Client: The target is a DUF3601 domain-containing protein from Sphingobacteriales: MDHETPLMHEAKAWIKRKNGTGEIIRIVQEYQPGDKIKCFKLYTAFEDDADYLGRILFDTENYWIYDGEILTVDEQEQLAQFIINHAERV

The starting nanobody, numbered sequentially along its chain, is: EVQLVESGGGLVQPGGSLRLSCAASGFTFSISVLSWVRQAPGKGLEWIGRILPSGTTKYNPSLKSLVTISRDNSKNTLYLQMNSLRAEDTATYYCARERPFTADYRPSSDDNFDYWGQGTTVTVSS

Predicted complex (target, then binder):
């Protein structure tokens, strides 16, 4: 098993930002005991100065919303799709 | 079933204040994005603002000095506080849940909300 056993703790995703540049986003799953809701916190990939970008919250049917103000809909969808694809591999 | 029920409307004098409530049931309130929207008689819908699960708010710039949106996730209740009310604030006030995304569907500007309350009427008159 490698770092692609995803989202039990942390993963990194490449996304295209609104300014046209690619960026690595660090995705950290936040576990809630007894909770069926999946919560994924999003950060820039800088070790010392990582910025919090918000979180994506999935219900039990994989409907999701973005709890944040920074990411565009296109950026949100790239991250949500990455999360869905990695959960399916597991 | 999803339900949103507004309350707290009524008659208020100009310059007064009013707090509206929206009781939610049938869905996980704590991870939902919720908005207040109003409709004055004979007018279209006017978005007031929305609140994220974290409590972070965004407001219609024309109304932001007059309103405050809050939520209590433990009571599944959304609130709208309105101050310094004027006759032009007379309207039916609705709460609405923003439509979540799926792999097959992206909400659009014409389709932002999937559930609405029946509304509560505020009348500002001397």
């Amino acid at each position: 098993m490698d770092h692609e056993t995803p989202l039990m703790h942390e993963a990194k995703a490449w996304i295209k930002r609104k300014n046209g540049t690619g960026e690595i986003i660090r995705i950290v799953q936040e576990y809630q005991p007894g909770d069926k809701i999946k919560c994924f916190k999003l950060y820039t990939a800088f070790e010392d100065d990582a910025d919090y970008l918000g979180r994506i919250l999935f219900d039990t049917e994989n409907y999701w919303i973005y709890d944040g103000e920074i990411l565009t809909v296109d950026e949100q969808e790239q991250l949500a799709q990455f999360i869905i694809n990695h959960a399916e591999r597991v | 079933e999803v339900q949103l029920v507004e309350s707290g409307g009524g008659l208020v004098q100009p310059g007064g204040s009013l707090r509206l409530s929206c009781a939610a049931s049938g869905f996980t309130f704590s991870i939902s994005v919720l908005s207040w929207v109003r409709q004055a008689p004979g007018k279209g819908l006017e978005w007031i603002g929305r609140i994220l699960p974290s409590g972070t708010t965004k407001y219609n710039p024309s109304l932001k000095s007059l309103v405050t949106i809050s939520r209590d996730n433990s009571k599944n209740t959304l609130y709208l506080q309105m101050n310094s009310l004027r006759a032009e604030d007379t309207a039916t006030y609705y709460c609405a849940r923003e439509r979540p995304f799926t792999a097959d569907y992206r909400p659009s500007s014409d389709d932002n909300f999937d559930y609405w309350g029946q509304g509560t009427t505020v009348t500002v008159s001397s």

Consultant: Every structure and binding outcome here is a computed prediction, and nothing is measured.

Client: True or false: S109D changes the starting design's binding very little.

Consultant: True, as predicted. Neither serine nor aspartate at this CDR3 position keeps a lasting target contact. The starting design remains the current lead.

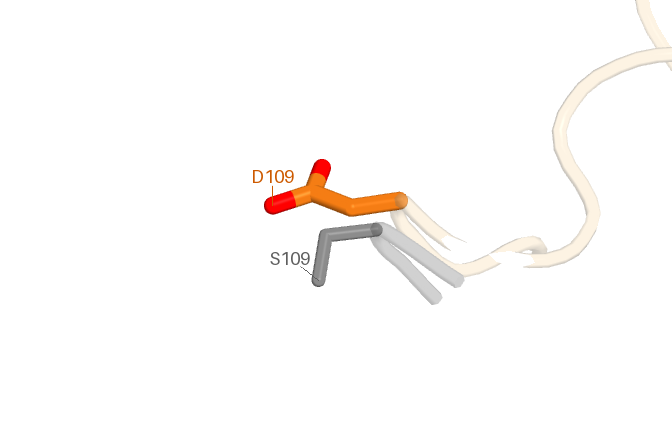
S109D is shown with the old side chain gray and the new orange; target residues, blue in close-ups, are too distant to appear. These views use one predicted model apiece and draw its polar contacts as dashes; the text follows the consensus of the predictions, so the two can differ.

Client: Should I expect T102S to leave binding intact, or change it?

Consultant: Expect a change for the better, giving a new lead. Both residues rest against target Y63 from CDR3, so threonine's methyl group seems dispensable, though the contacts don't explain the gain.

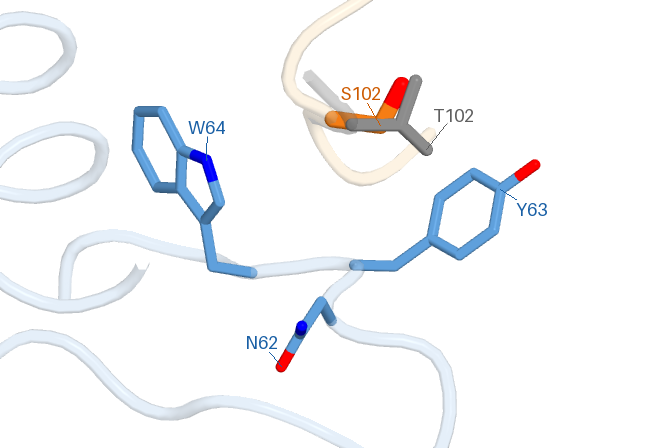
T102S is shown beside target N62, Y63 and W64.

Client: Is the S54K variant a stronger binder than the current lead?

Consultant: No, it is predicted to be far weaker. In CDR2, S54 hydrogen-bonds to target D67, including through the backbone. Lysine leaves no reliable binding arrangement; despite its complementary charge, it is probably too long for this close fit.

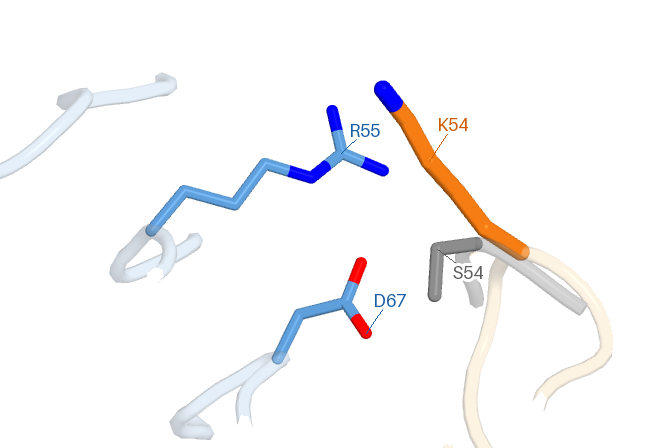
S54K is shown with target R55 and D67.

Client: Would L52R/P100A/F101K strengthen the binder's grip?

Consultant: No, it greatly weakens the modelled grip. In the lead, L52 lies against target D67 and G68, P100 against Y63, and F101 against W64 and V73. The variant cannot be placed confidently. Charged replacements may spoil that packing, but none can be blamed individually.

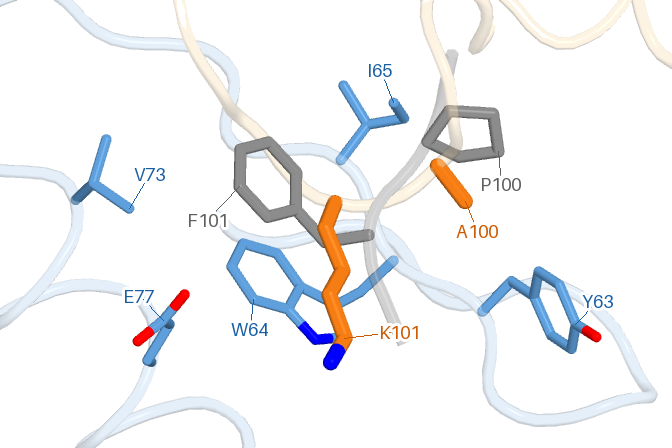
F101K and P100A are shown near target Y63, W64 and V73.

Client: True or false: V33I/T56P/S102G makes little difference to binding.

Consultant: False; predicted binding improves, and this becomes the current lead. In CDR1, I33 keeps valine's contact with target I65, perhaps filling that hydrophobic spot better. P56 and G102 only graze target E69 and Y63, respectively, where their predecessors pack. This step alone cannot assign the credit.

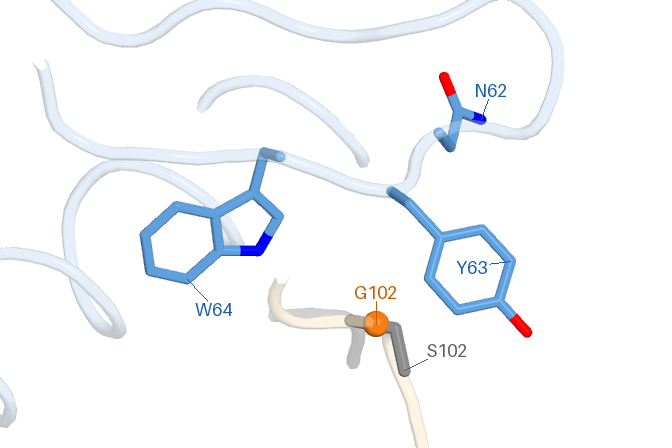
S102G is shown beside target N62, Y63 and W64.

Client: Should I expect L52V/P53N/S54Y to preserve binding, or change it?

Consultant: Expect a change much for the worse. This CDR2 stretch normally fits around target D67, with P53 also touching L57 and I65. The variant has no dependable placement, plausibly because it sacrifices proline's rigid, nonpolar ring and puts bulk where serine hydrogen-bonds.

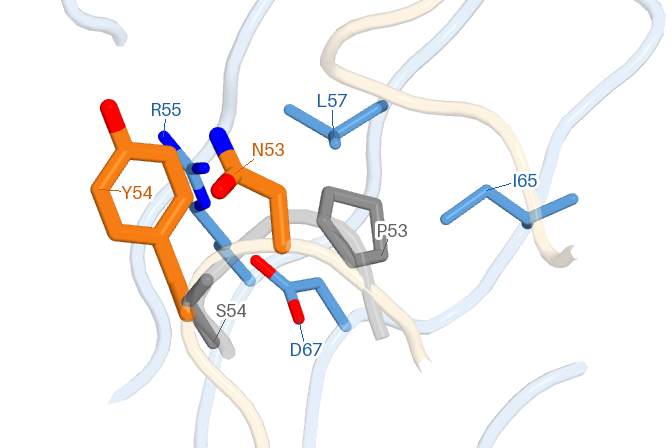
S54Y and P53N are overlaid on the earlier design's pose near target L57, I65 and D67.

Client: Does S109D make a stronger binder of the current lead?

Consultant: No, the prediction is about equivalent. Binder position 109 still makes no persistent target contact, and serine stays.

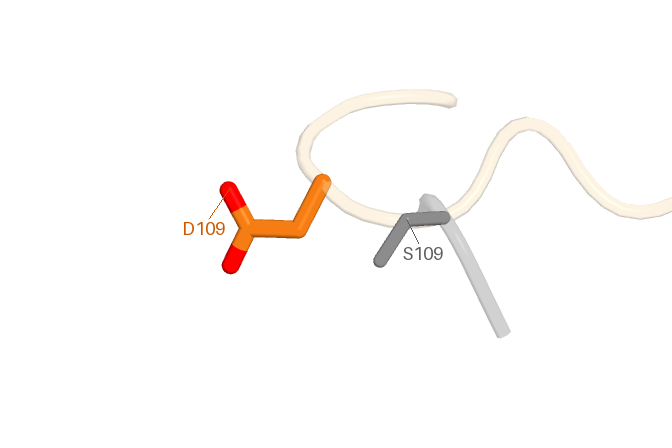
S109D is shown with the old binder laid onto the new pose and no target residue in range.

Client: Would I31V/I33L/R106K tighten the grip?

Consultant: No, the computed grip is far weaker. The shorter V31 loses target D59, and L33 only brushes target I65 and Y66. K106 keeps arginine's salt bridge to target E77 but loses the D74 bridge and the packing on V73 and E77. Binder F101 also leaves V73. Binder D104 gains packing and a hydrogen bond with target Y63, apparently too little compensation.

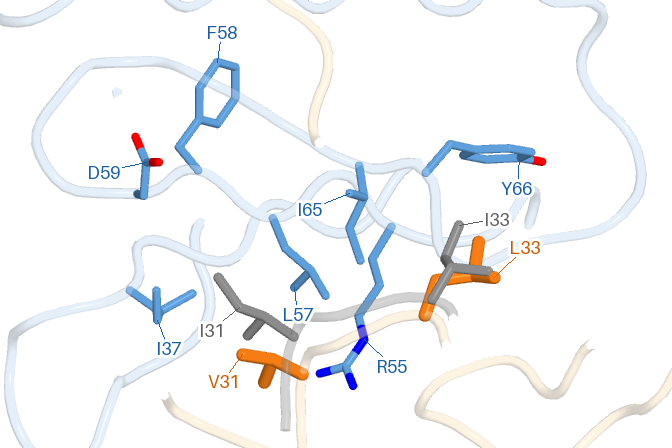
I31V and I33L are shown near target I37, L57, D59 and I65.

Client: True or false: F101V/G102V/R106H hardly alters binding.

Consultant: False; predicted binding deteriorates sharply. V101 retains packing and the backbone hydrogen bond with target W64 but no longer reaches V73 or E77. H106, shorter and mostly uncharged, loses arginine's salt bridges and packing. These losses seem to outweigh V102 settling against target Y63.

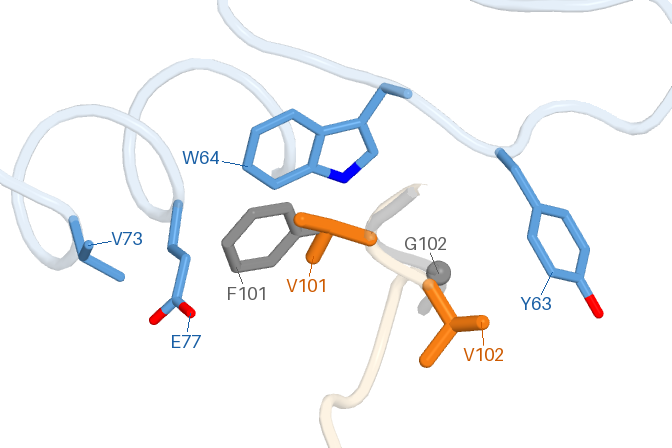
F101V and G102V are shown with target Y63, W64, V73 and E77.

Client: Should I expect P56S/F101G/G102S to leave binding intact, or change it?

Consultant: Expect a change for the worse. S56 gains a hydrogen bond to target E69, and S102 packs against target Y63. G101, however, keeps only the backbone bond to target W64, so losing the aromatic ring is the likely cost.

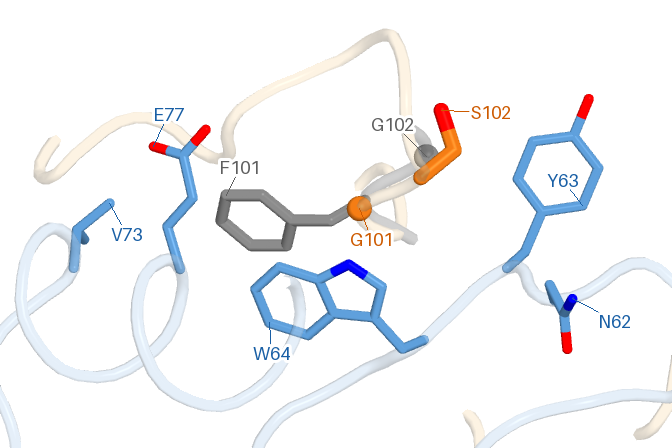
F101G and G102S are shown near target Y63, W64, V73 and E77.

Client: Is G102S alone stronger than the current lead?

Consultant: No, it is modelled as equivalent, so glycine stays. Serine's closer contact with target Y63 brings no evident benefit. That suggests the earlier V33I/T56P/S102G gain comes from I33, P56 or both.

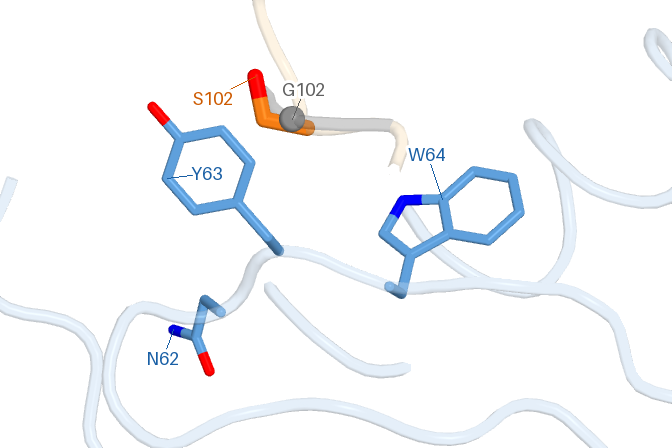
G102S is shown beside target N62, Y63 and W64.

Client: Would R50K strengthen the hold on the target?

Consultant: No, it weakens the predicted hold. R50 in CDR2 forms a salt bridge with target E69, whereas lysine finds no stable contact. The charge is unchanged, so arginine's reach and broad hydrogen-bonding tip probably matter.

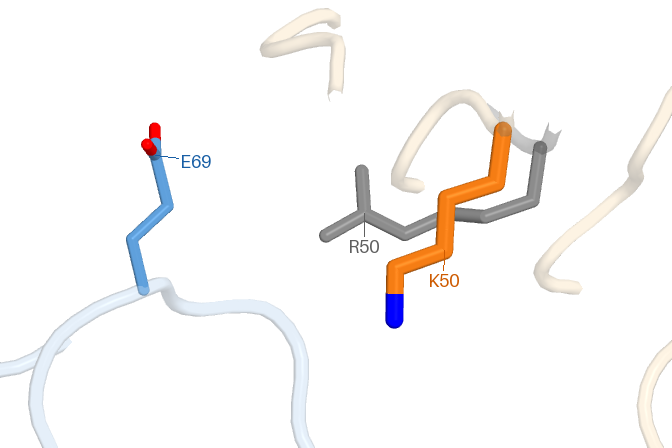
R50K is shown with target E69.

Client: True or false: I33V/P53N/T57K changes binding very little.

Consultant: False; computed binding deteriorates greatly. In the lead, I33 and P53 both cover target I65, while T57 skims target E69. The variant finds no convincing position. P53N also appears in an earlier large loss, making it a suspect, though it is not isolated.

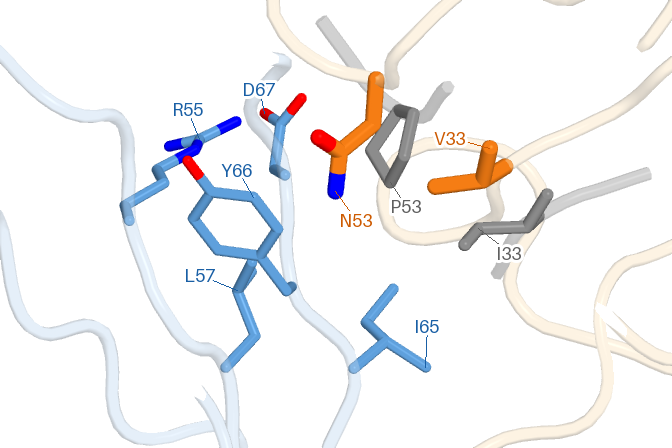
P53N and I33V are shown near target L57, I65 and D67.

Client: Should I expect P53R/P100W/G102Q to preserve binding, or change it?

Consultant: Expect much worse binding. The lead's compact prolines fit against the target, P53 at L57, I65 and D67, and P100 at Y63. Larger replacements could crowd these surfaces or loosen the loops, but the variant's placement is too uncertain to tell.

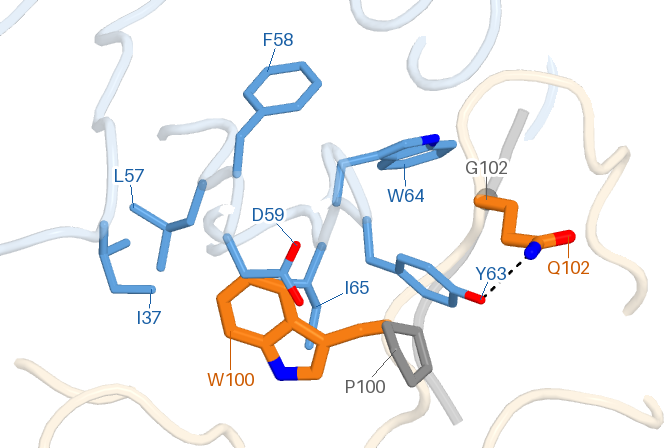
P100W and G102Q are shown near target D59, Y63, W64 and I65.

Client: Is the F101Y/R106P/S109D variant a stronger binder?

Consultant: Yes, it is predicted to be stronger and becomes the current lead. Y101 keeps the packing and backbone bond with target W64, though not the V73 and E77 contacts. P106 gives up arginine's salt bridges and just brushes target E77, while D109 grazes target V73. Binder P107 newly packs against W64. Proline may brace CDR3 in a helpful shape, but the replacements share the credit.

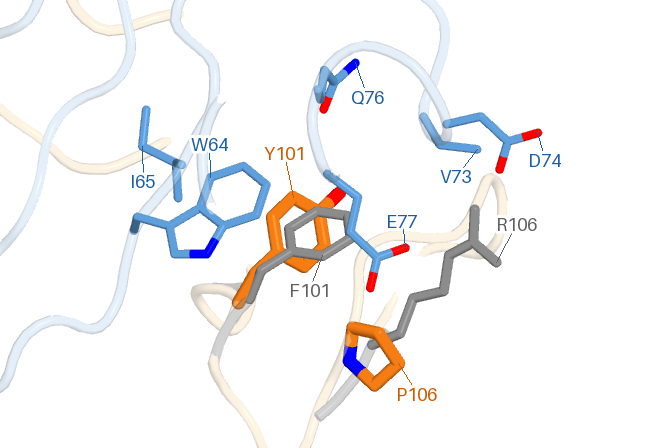
F101Y and R106P are shown near target W64, V73, D74 and E77.

Client: Would P106N strengthen the grip?

Consultant: No, it weakens the modelled grip, so proline stays. Both residues touch target E77 only lightly, so contacts don't explain the loss. It does fit the idea that proline helps by restricting the loop's backbone.

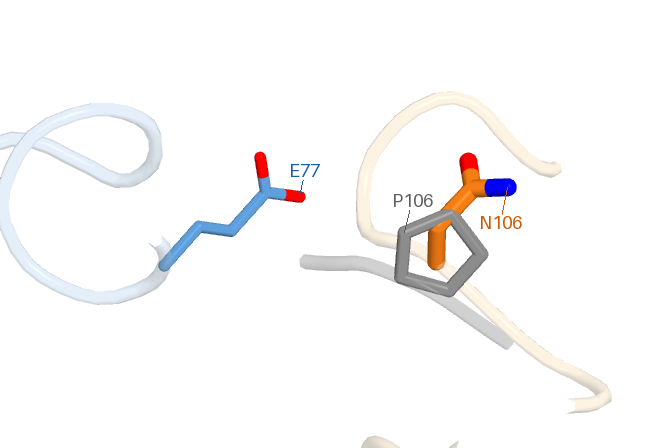
P106N is shown with target E77.

Client: Which design is best overall?

Consultant: The one carrying V33I/T56P/F101Y/T102G/R106P/S109D, which has a confidently modelled interface and is predicted to bind far better than the start: EVQLVESGGGLVQPGGSLRLSCAASGFTFSISILSWVRQAPGKGLEWIGRILPSGPTKYNPSLKSLVTISRDNSKNTLYLQMNSLRAEDTATYYCARERPYGADYPPSDDDNFDYWGQGTTVTVSS

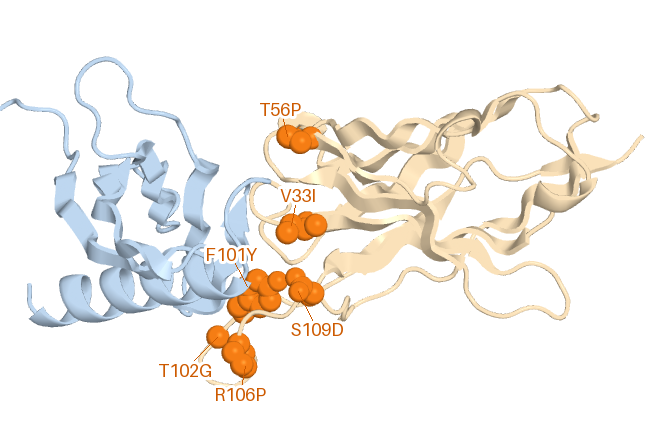
The final complex shows the target in pale blue and the binder in pale orange, with side chains that differ from the start as orange spheres.

Client: What does this target want from a binder?

Consultant: The predictions favor snug nonpolar packing over target I37, L57 and I65, supplied by binder I31, I33 and P53. Around target D67 to E69, they favor L52 and P56 for packing, a small hydrogen-bonding serine at 54, and arginine rather than lysine at 50.

In CDR3, they favor P100 against target Y63 and an aromatic residue at 101 that packs and pairs its backbone with target W64. Glycine or serine suits 102. Proline does better than asparagine at 106, beside P107, which covers target W64, V73 and E77.

They argue against lysine at 54 and, less certainly because the replacements come in groups, against removing P53, P100 or the ring at 101. Even conservative swaps deserve caution here, since shape and reach appear to matter as much as charge.